# Mutations in a minibinder against a NifU C-terminal domain protein

The target was the NIF system FeS cluster assembly NifU C-terminal domain-containing protein from Halobacteriaceae.

Target sequence: MSADNSERPTGDVDPERDLTERVETFLARNFPQIQLHGGTAGVEGVDAESGEVWLALGGACSGCGISPMTVGAIQSRLPQEVPEISTVHVDAGGTGGHF

Starting binder sequence: SKNLKDALKEYAPGELVDDFIDLAKEVVKGDEESQRRADAVLDSDDVDDIDELYKIGKDAAYKIGSMKKMVALFHKRREIKRAIKAARNN

Computed backbone of the complex, before any changes:
């Protein structure tokens, strides 16, 4: 799909879009193993006012879901690297923020 | 405007407003306190009180364990707020 050459910032910057891109970059840079092993990592939403983010993580290897240690590492490190984020909700196929 | 639904519909698409309010009412069913709080907010004619209804609905969705409904409330509220801002700037 074309990344358009159309950069139309309106007068209204959407801080949740900006934060979403930063969270996606964090996951791709710091937890590439999720996608490299066939898992999924998606940002379902970011609320810039409350500092909440909703992540959907899924494993794809047989019997190898997203480890609770990986979920915990994301929950610990994401606020350190994206300071606007304070609460990380994770849906990892029933692990529900194991830590 | 006599209530929050009518106030929001002055600025945002009616179907979007209906969907947001219906979802908020759905998630508060079965929690008497949340339902009372939501009903009180729905009597407001101040469009900024969408934020309070959102908080009530989000907390109720969390209590029933539905991240999907939390996220849906968040996105519908965001769309409504964007429509309000756009209408105010025109």
């Amino acid at each position: 799909m074309s990344a358009d050459n159309s950069e139309r910032p309106t007068g209204d910057v959407d801080p949740e879009r900006d934060l979403t891109e930063r969270v996606e970059t964090f996951l791709a840079r710091n937890f590439p193993q999720i996608q490299l092993h066939g898992g999924t990592a998606g940002v379902e939403g970011v609320d810039a006012e409350s500092g909440e983010v909703w992540l959907a993580l899924g494993g794809a290897c047989s019997g190898c879901g997203i480890s609770p240690m990986t979920v915990g590492a994301i929950q610990s490190r994401l606020p350190q690297e994206v300071p606007e984020i304070s609460t990380v909700h994770v849906d990892a196929g029933g692990t529900g923020g194991h830590f | 405007s006599k209530n929050l639904k009518d106030a929001l519909k002055e600025y945002a698409p009616g179907e979007l407003v209906d969907d947001f309010i219906d979802l908020a009412k759905e998630v508060v069913k079965g929690d008497e306190e949340s339902q009372r709080r939501a009903d009180a907010v729905l009597d407001s004619d101040d469009v900024d009180d969408i934020d309070e209804l959102y908080k009530i609905g989000k907390d109720a969705a969390y209590k029933i364990g539905s991240m999907k409904k939390m996220v849906a409330l968040f996105h519908k509220r965001r769309e409504i707020k964007r429509a309000i801002k756009a209408a105010r700037n025109n």

All structures and outcomes described here were computed rather than measured, and real binding may differ.

## Binder helix 5 and the target's strands

Design 1 introduced M67A and K85Y into the starting binder and was strongly disfavored by the calculation. Binder Met67, on helix 5, had rested against target strand residues Glu44, Trp54, Leu55, His89, Val90 and Asp91, whereas binder Lys85 only grazed target Asp12. No reliable complex emerged. Removing the large nonpolar side chain was the likelier cause, although neither mutation was tested alone.

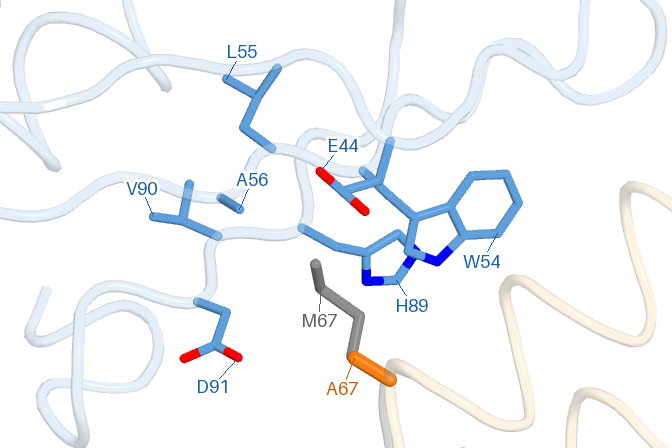
M67A overlaid on the earlier pose near target Trp54, Leu55 and His89, with the old side chain gray, the new one orange and target residues blue. These views use one predicted model apiece and draw its polar contacts as dashes; the text goes by what most predictions agree on, which may be fewer bonds.

Design 2, M70Q, gave a predicted gain and became the parent sequence. Binder Met70 had lain against target Trp54 and His89; glutamine, similar in length but polar, instead hydrogen-bonded to Trp54. Binder Tyr62 and Met67 also picked up contact with target His98, so both the new bond and nearby packing may have contributed.

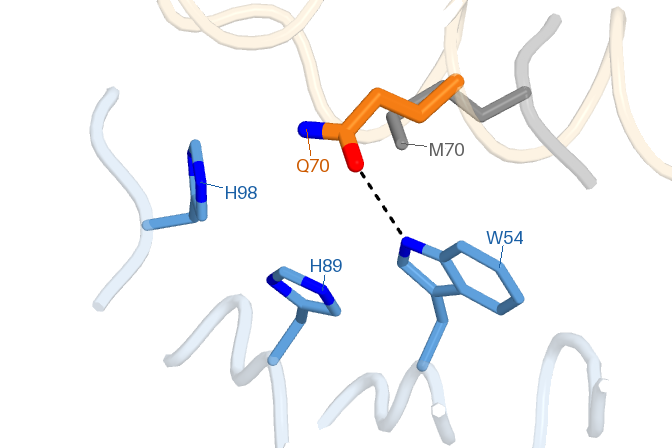
M70Q with target Trp54, His89 and His98.

Design 3 combined D43N, K58E, K69Y and F74Y, and the modelled interaction became much weaker. Binder Lys58 had formed a salt bridge with target Glu52, and binder Phe74 had covered target Val46, Asp47 and Trp54; the other positions had no persistent contact. Charge repulsion or a poorly accommodated hydroxyl could explain why the binder was no longer placed reliably.

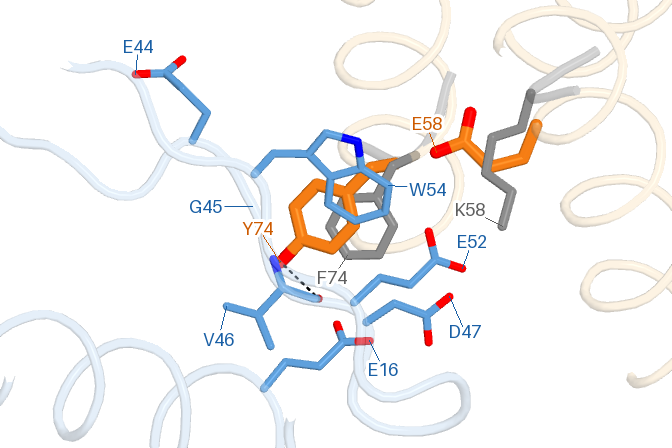
F74Y and K58E with target Val46, Asp47, Glu52 and Trp54.

In design 4, Q70R alone produced a large predicted loss. It removed the glutamine that hydrogen-bonded to target Trp54 and left no well-defined complex. The longer, charged arginine probably fitted poorly beside that ring.

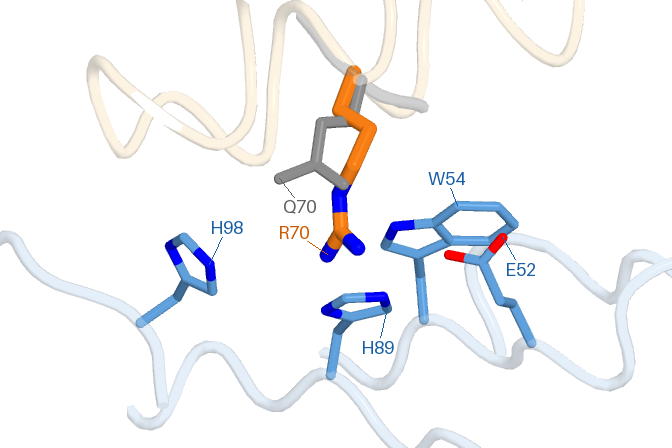
Q70R overlaid on the earlier pose near target Glu52, Trp54, His89 and His98.

V71Y, in design 5, was expected to hurt severely. Binder Val71 had nestled against target Glu44 and Trp54, and with tyrosine the binding arrangement became uncertain. This suggested a space suited to a compact side chain and too tight for an aromatic ring.

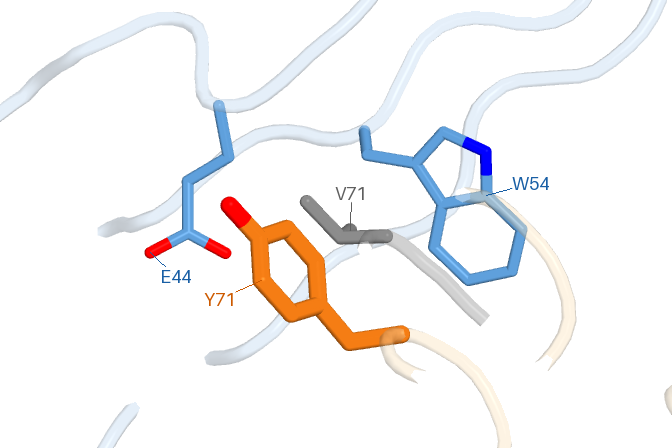
V71Y with target Glu44 and Trp54.

## Binder positions facing acidic residues

Design 6 paired K58E with R78H and was heavily disfavored by the calculation. Binder Lys58 had been salt-bridged to target Glu52, and binder Arg78 to target Asp14 and Glu16. Reversing one charge and largely removing the other plausibly weakened attraction to this acidic surface, and no dependable complex was obtained.

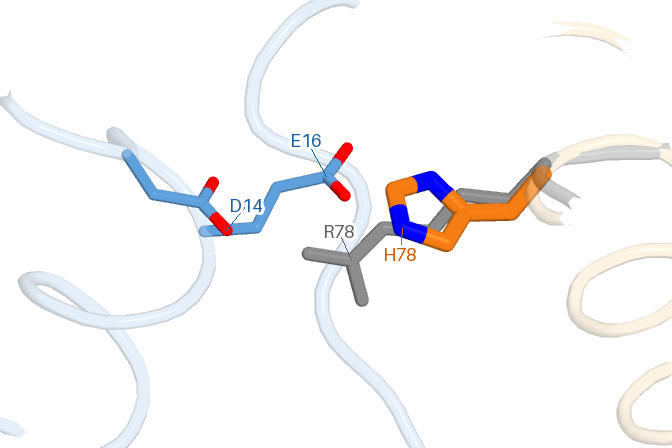
R78H overlaid on the earlier pose near target Asp14 and Glu16.

With Q70N and R78K, design 7 showed a large predicted loss. Both mutations preserved chemical class, yet the binder had no convincing placement. Asparagine may have been too short to reproduce glutamine's bond to target Trp54, or lysine may have matched target Asp14 and Glu16 less well than arginine; the effects were not separated.

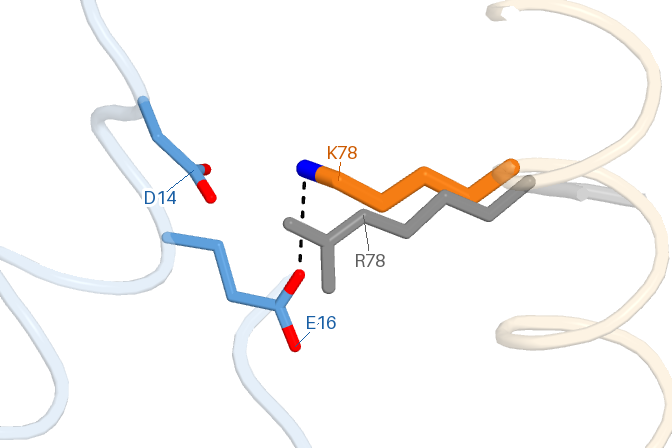
R78K with target Asp14 and Glu16.

Design 8 carried Y54K and F74S, which made the modelled interaction far weaker. Binder Lys54 paired with target Glu52, where tyrosine had only brushed target Asp47 and Trp54. Binder Ser74 hydrogen-bonded to Asp47 and still touched Trp54, but lacked phenylalanine's contact with target Val46. The binder shifted, breaking the links from its His75 to target Glu44 and its Arg78 to target Asp14. The new contacts apparently did not compensate.

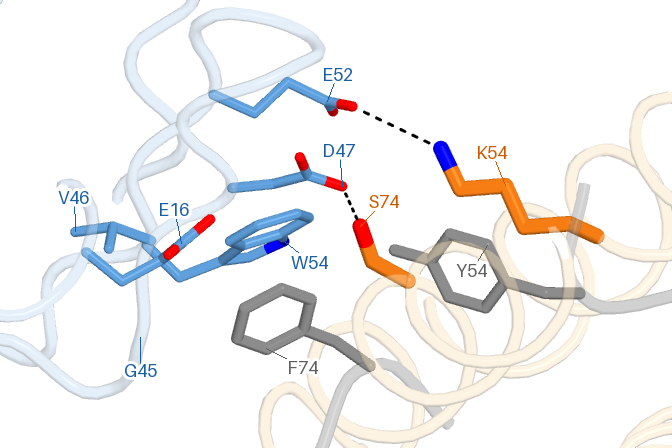
F74S and Y54K with target Val46, Asp47, Glu52 and Trp54.

## The strand surface and its rim

Design 9, containing K2P and M67F, was favored by the calculation and became the parent sequence. Binder position 2, in a loop, had no lasting target contact before or after. Binder Phe67 kept methionine's contacts with target Trp54, His89, Val90 and Asp91, gave up His98, and added Glu44, Leu55 and Ala56. The broad ring probably covered the strands better, though a contribution from proline could not be excluded.

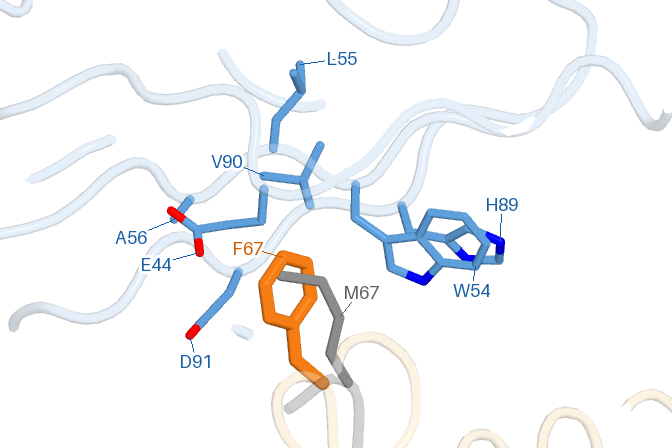
M67F with target Glu44, Trp54, Leu55, Ala56 and His89.

Design 10 brought together D49S, Y62K, H75K and R82K, for a predicted loss. Binder Lys62 paired with target Glu52, replacing tyrosine's marginal contact with target His89. Binder Lys75 exchanged histidine's hydrogen bond to the target Glu44 backbone for a salt bridge to that residue, while binder positions 49 and 82 remained unengaged. Target Asp47 gained binder Tyr54 and Lys58 as partners but lost Arg77. These mixed changes did not clearly explain the outcome.

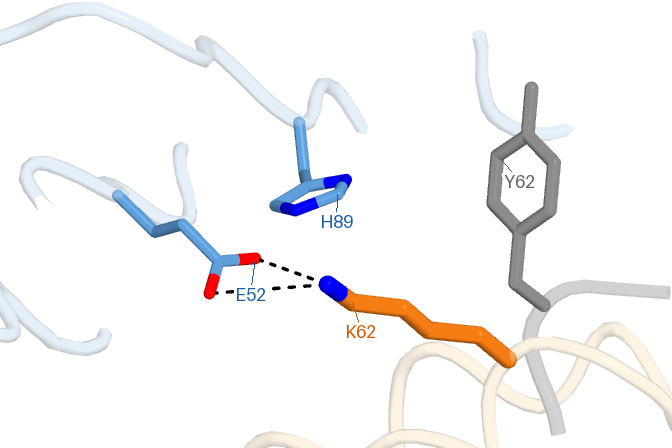
Y62K with target Glu52 and His89.

The single mutation R78L weakened the modelled interaction in design 11. Binder Arg78 had formed a salt bridge with target Glu16, whereas leucine found no stable partner. Losing the charge pair with nothing in return was the probable cost.

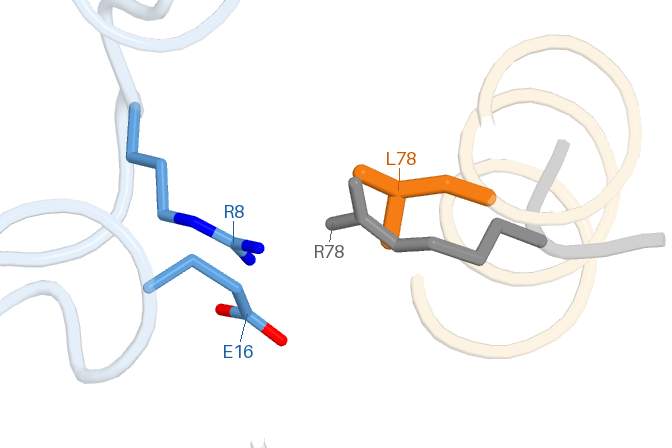
R78L with target Arg8 and Glu16.

Design 12 combined Q35R, Y62K, F74N and R78L; the set was expected to help and became the parent sequence. Binder Asn74 traded phenylalanine's packing across target Gly45, Val46, Asp47 and Trp54 for a hydrogen bond to the Val46 backbone. Binder Lys62 again paired with target Glu52, and binder Leu78 now leaned on target Glu16 in place of the salt bridge. Binder Arg35 made no regular contact, while binder Tyr54 gained a hydrogen bond and packing with target Asp47. No mutation could be credited individually, and the earlier losses involving Y62K and R78L suggested that context mattered.

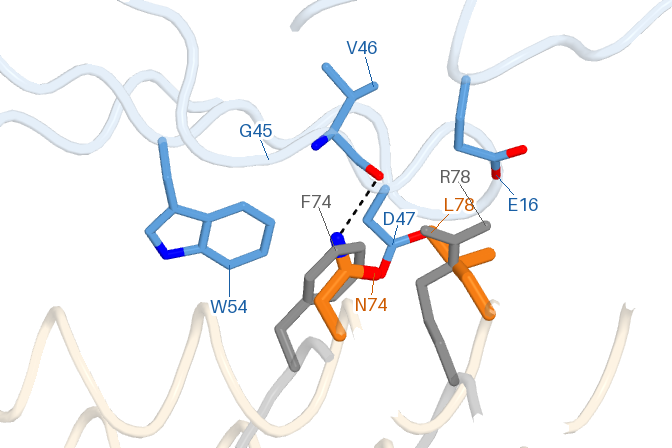
F74N and R78L with target Glu16, Val46, Asp47 and Trp54.

## Binder helices 4 and 5 around target Asp47 and Trp54

Design 13, Y54F, was disfavored by the calculation. Removing the hydroxyl from binder Tyr54 abolished its hydrogen bond to target Asp47, leaving the ring only skimming target Asp47 and Trp54. Salt bridges from binder Lys58 to Asp47 and binder Lys62 to target Glu52 also disappeared, suggesting that the hydroxyl helped organize a wider polar network.

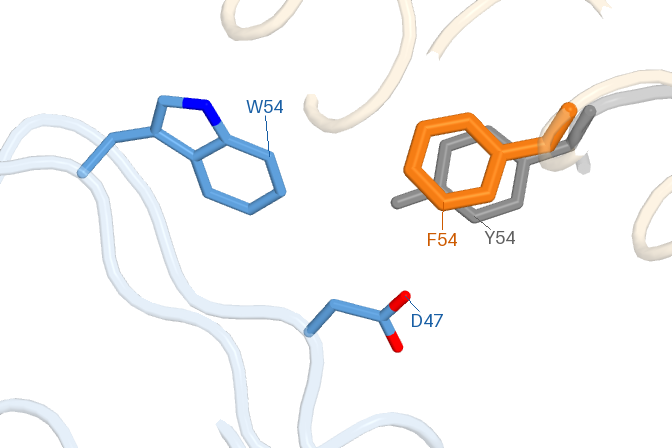
Y54F with target Asp47 and Trp54.

In design 14, K62I accompanied the reversions F67M, N74F and L78R, giving a predicted loss. Binder Ile62 could not keep the salt bridge to target Glu52, and binder Met67 touched target Ala56 instead of Glu44. Binder Phe74 restored packing at the expense of the bond to target Val46, and binder Arg78 paired with target Glu16 again. Binder Tyr54 lost its hold on target Asp47. The recovered contacts seemingly did not offset those surrendered.

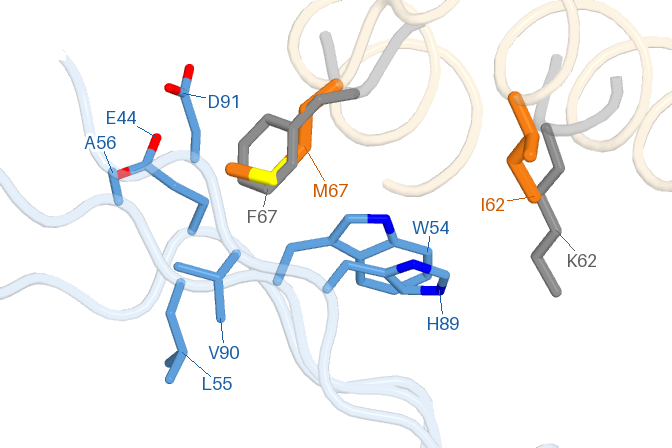
F67M and K62I with target Glu44, Trp54, Ala56 and His89.

F67A and V71A made the modelled interaction much weaker in design 15. Phenylalanine's broad coverage shrank to contact between binder Ala67 and target Trp54, plus a backbone hydrogen bond with target Asp91. Binder Ala71 still reached target Glu44 and Trp54, but the binder moved and its Tyr54 disengaged from target Asp47. As in design 1, lost bulk at position 67 was the likely, though not isolated, cause.

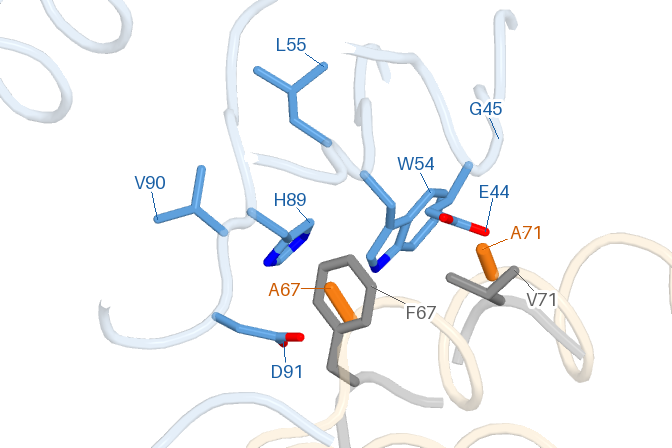
F67A and V71A with target Glu44, Trp54, His89 and Asp91.

Design 16 joined Y54F to R77Y, a pair expected to hurt. Target Asp47 lost both its hydrogen bond from binder Tyr54 and its salt bridge from binder Arg77. The new Tyr77 scarcely reached target Glu49, which also lost its pairing with binder Lys81. The replacements appeared too weakly polar for this acidic patch.

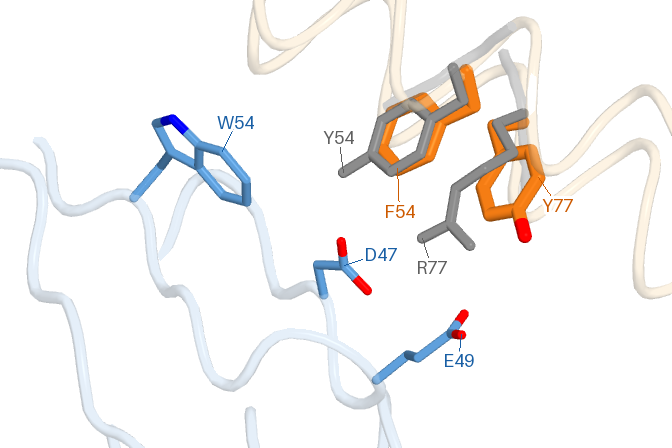
Y54F and R77Y with target Asp47, Glu49 and Trp54.

Y54R alone, in design 17, caused a large predicted loss. In place of tyrosine's hydrogen bond and packing, binder Arg54 formed salt bridges with target Asp47 and Glu52. However, binder Lys58 lost its bridge to Asp47 and its packing against Glu52, and binder Lys62 lost its bridge to Glu52. Arginine seemed to compete for carboxylates that its neighbors already served.

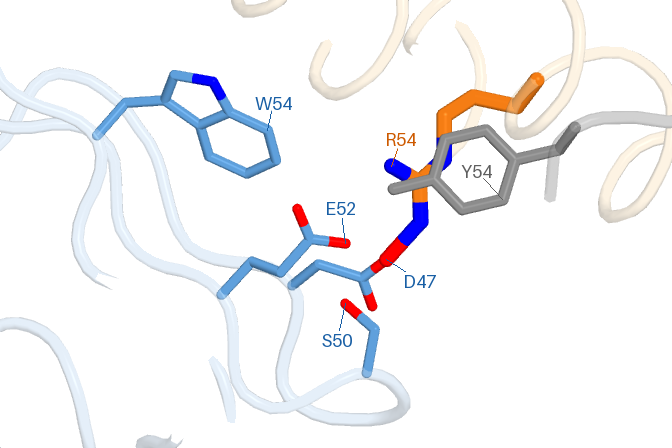
Y54R with target Asp47, Ser50, Glu52 and Trp54.

Design 18 carried K58Y, R77Y, R82K and K85D and was strongly disfavored by the calculation. Binder Lys58 had bridged target Asp47 and Glu52, hydrogen-bonded to target Ser50 and lain against target Trp54; binder Arg77 had also paired with Asp47. Binder Arg82 and Lys85 had made little or no contact. No trustworthy complex remained, most plausibly because positive charge was stripped from an interface with an acidic partner.

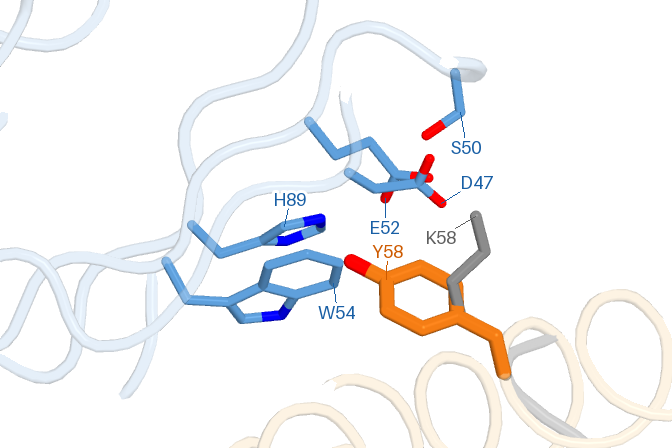
K58Y overlaid on the earlier pose near target Asp47, Ser50, Glu52 and Trp54.

## The interface as a whole

Design 12 was the best overall, with a confidently modelled interface and a large predicted gain over the starting binder. It carried K2P, Q35R, Y62K, M67F, M70Q, F74N and R78L.

Final binder sequence: SPNLKDALKEYAPGELVDDFIDLAKEVVKGDEESRRRADAVLDSDDVDDIDELYKIGKDAAKKIGSFKKQVALNHKRLEIKRAIKAARNN

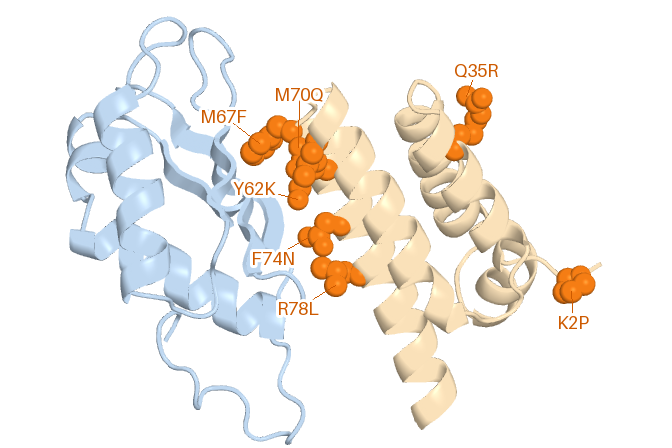
The whole final complex, with the target pale blue, the binder pale orange and side chains that differ from the start as orange spheres.

Against the strands around target Trp54, the predictions favored a large hydrophobic residue at binder position 67, with phenylalanine in the best designs, a hydrogen-bonding glutamine at 70 and a compact valine at 71. Binder Asn74 and His75 supplied hydrogen bonds to the target backbone at Val46 and Glu44. Binder Asn74 and Leu78 were favored only within a combination; with Phe74 retained, arginine was preferred to leucine at 78, opposite target Glu16.

Facing target Asp47, Glu49 and Glu52, the predictions favored a binder network of Tyr54, with its hydroxyl intact, and positive side chains at 58, 62, 77 and 81. They disfavored arginine at 70, tyrosine at 71, and either phenylalanine or arginine at 54, along with combinations that cut position 67 to alanine or removed the positive charge at 58 or 77. An added salt bridge was not expected to help when it displaced those already in place.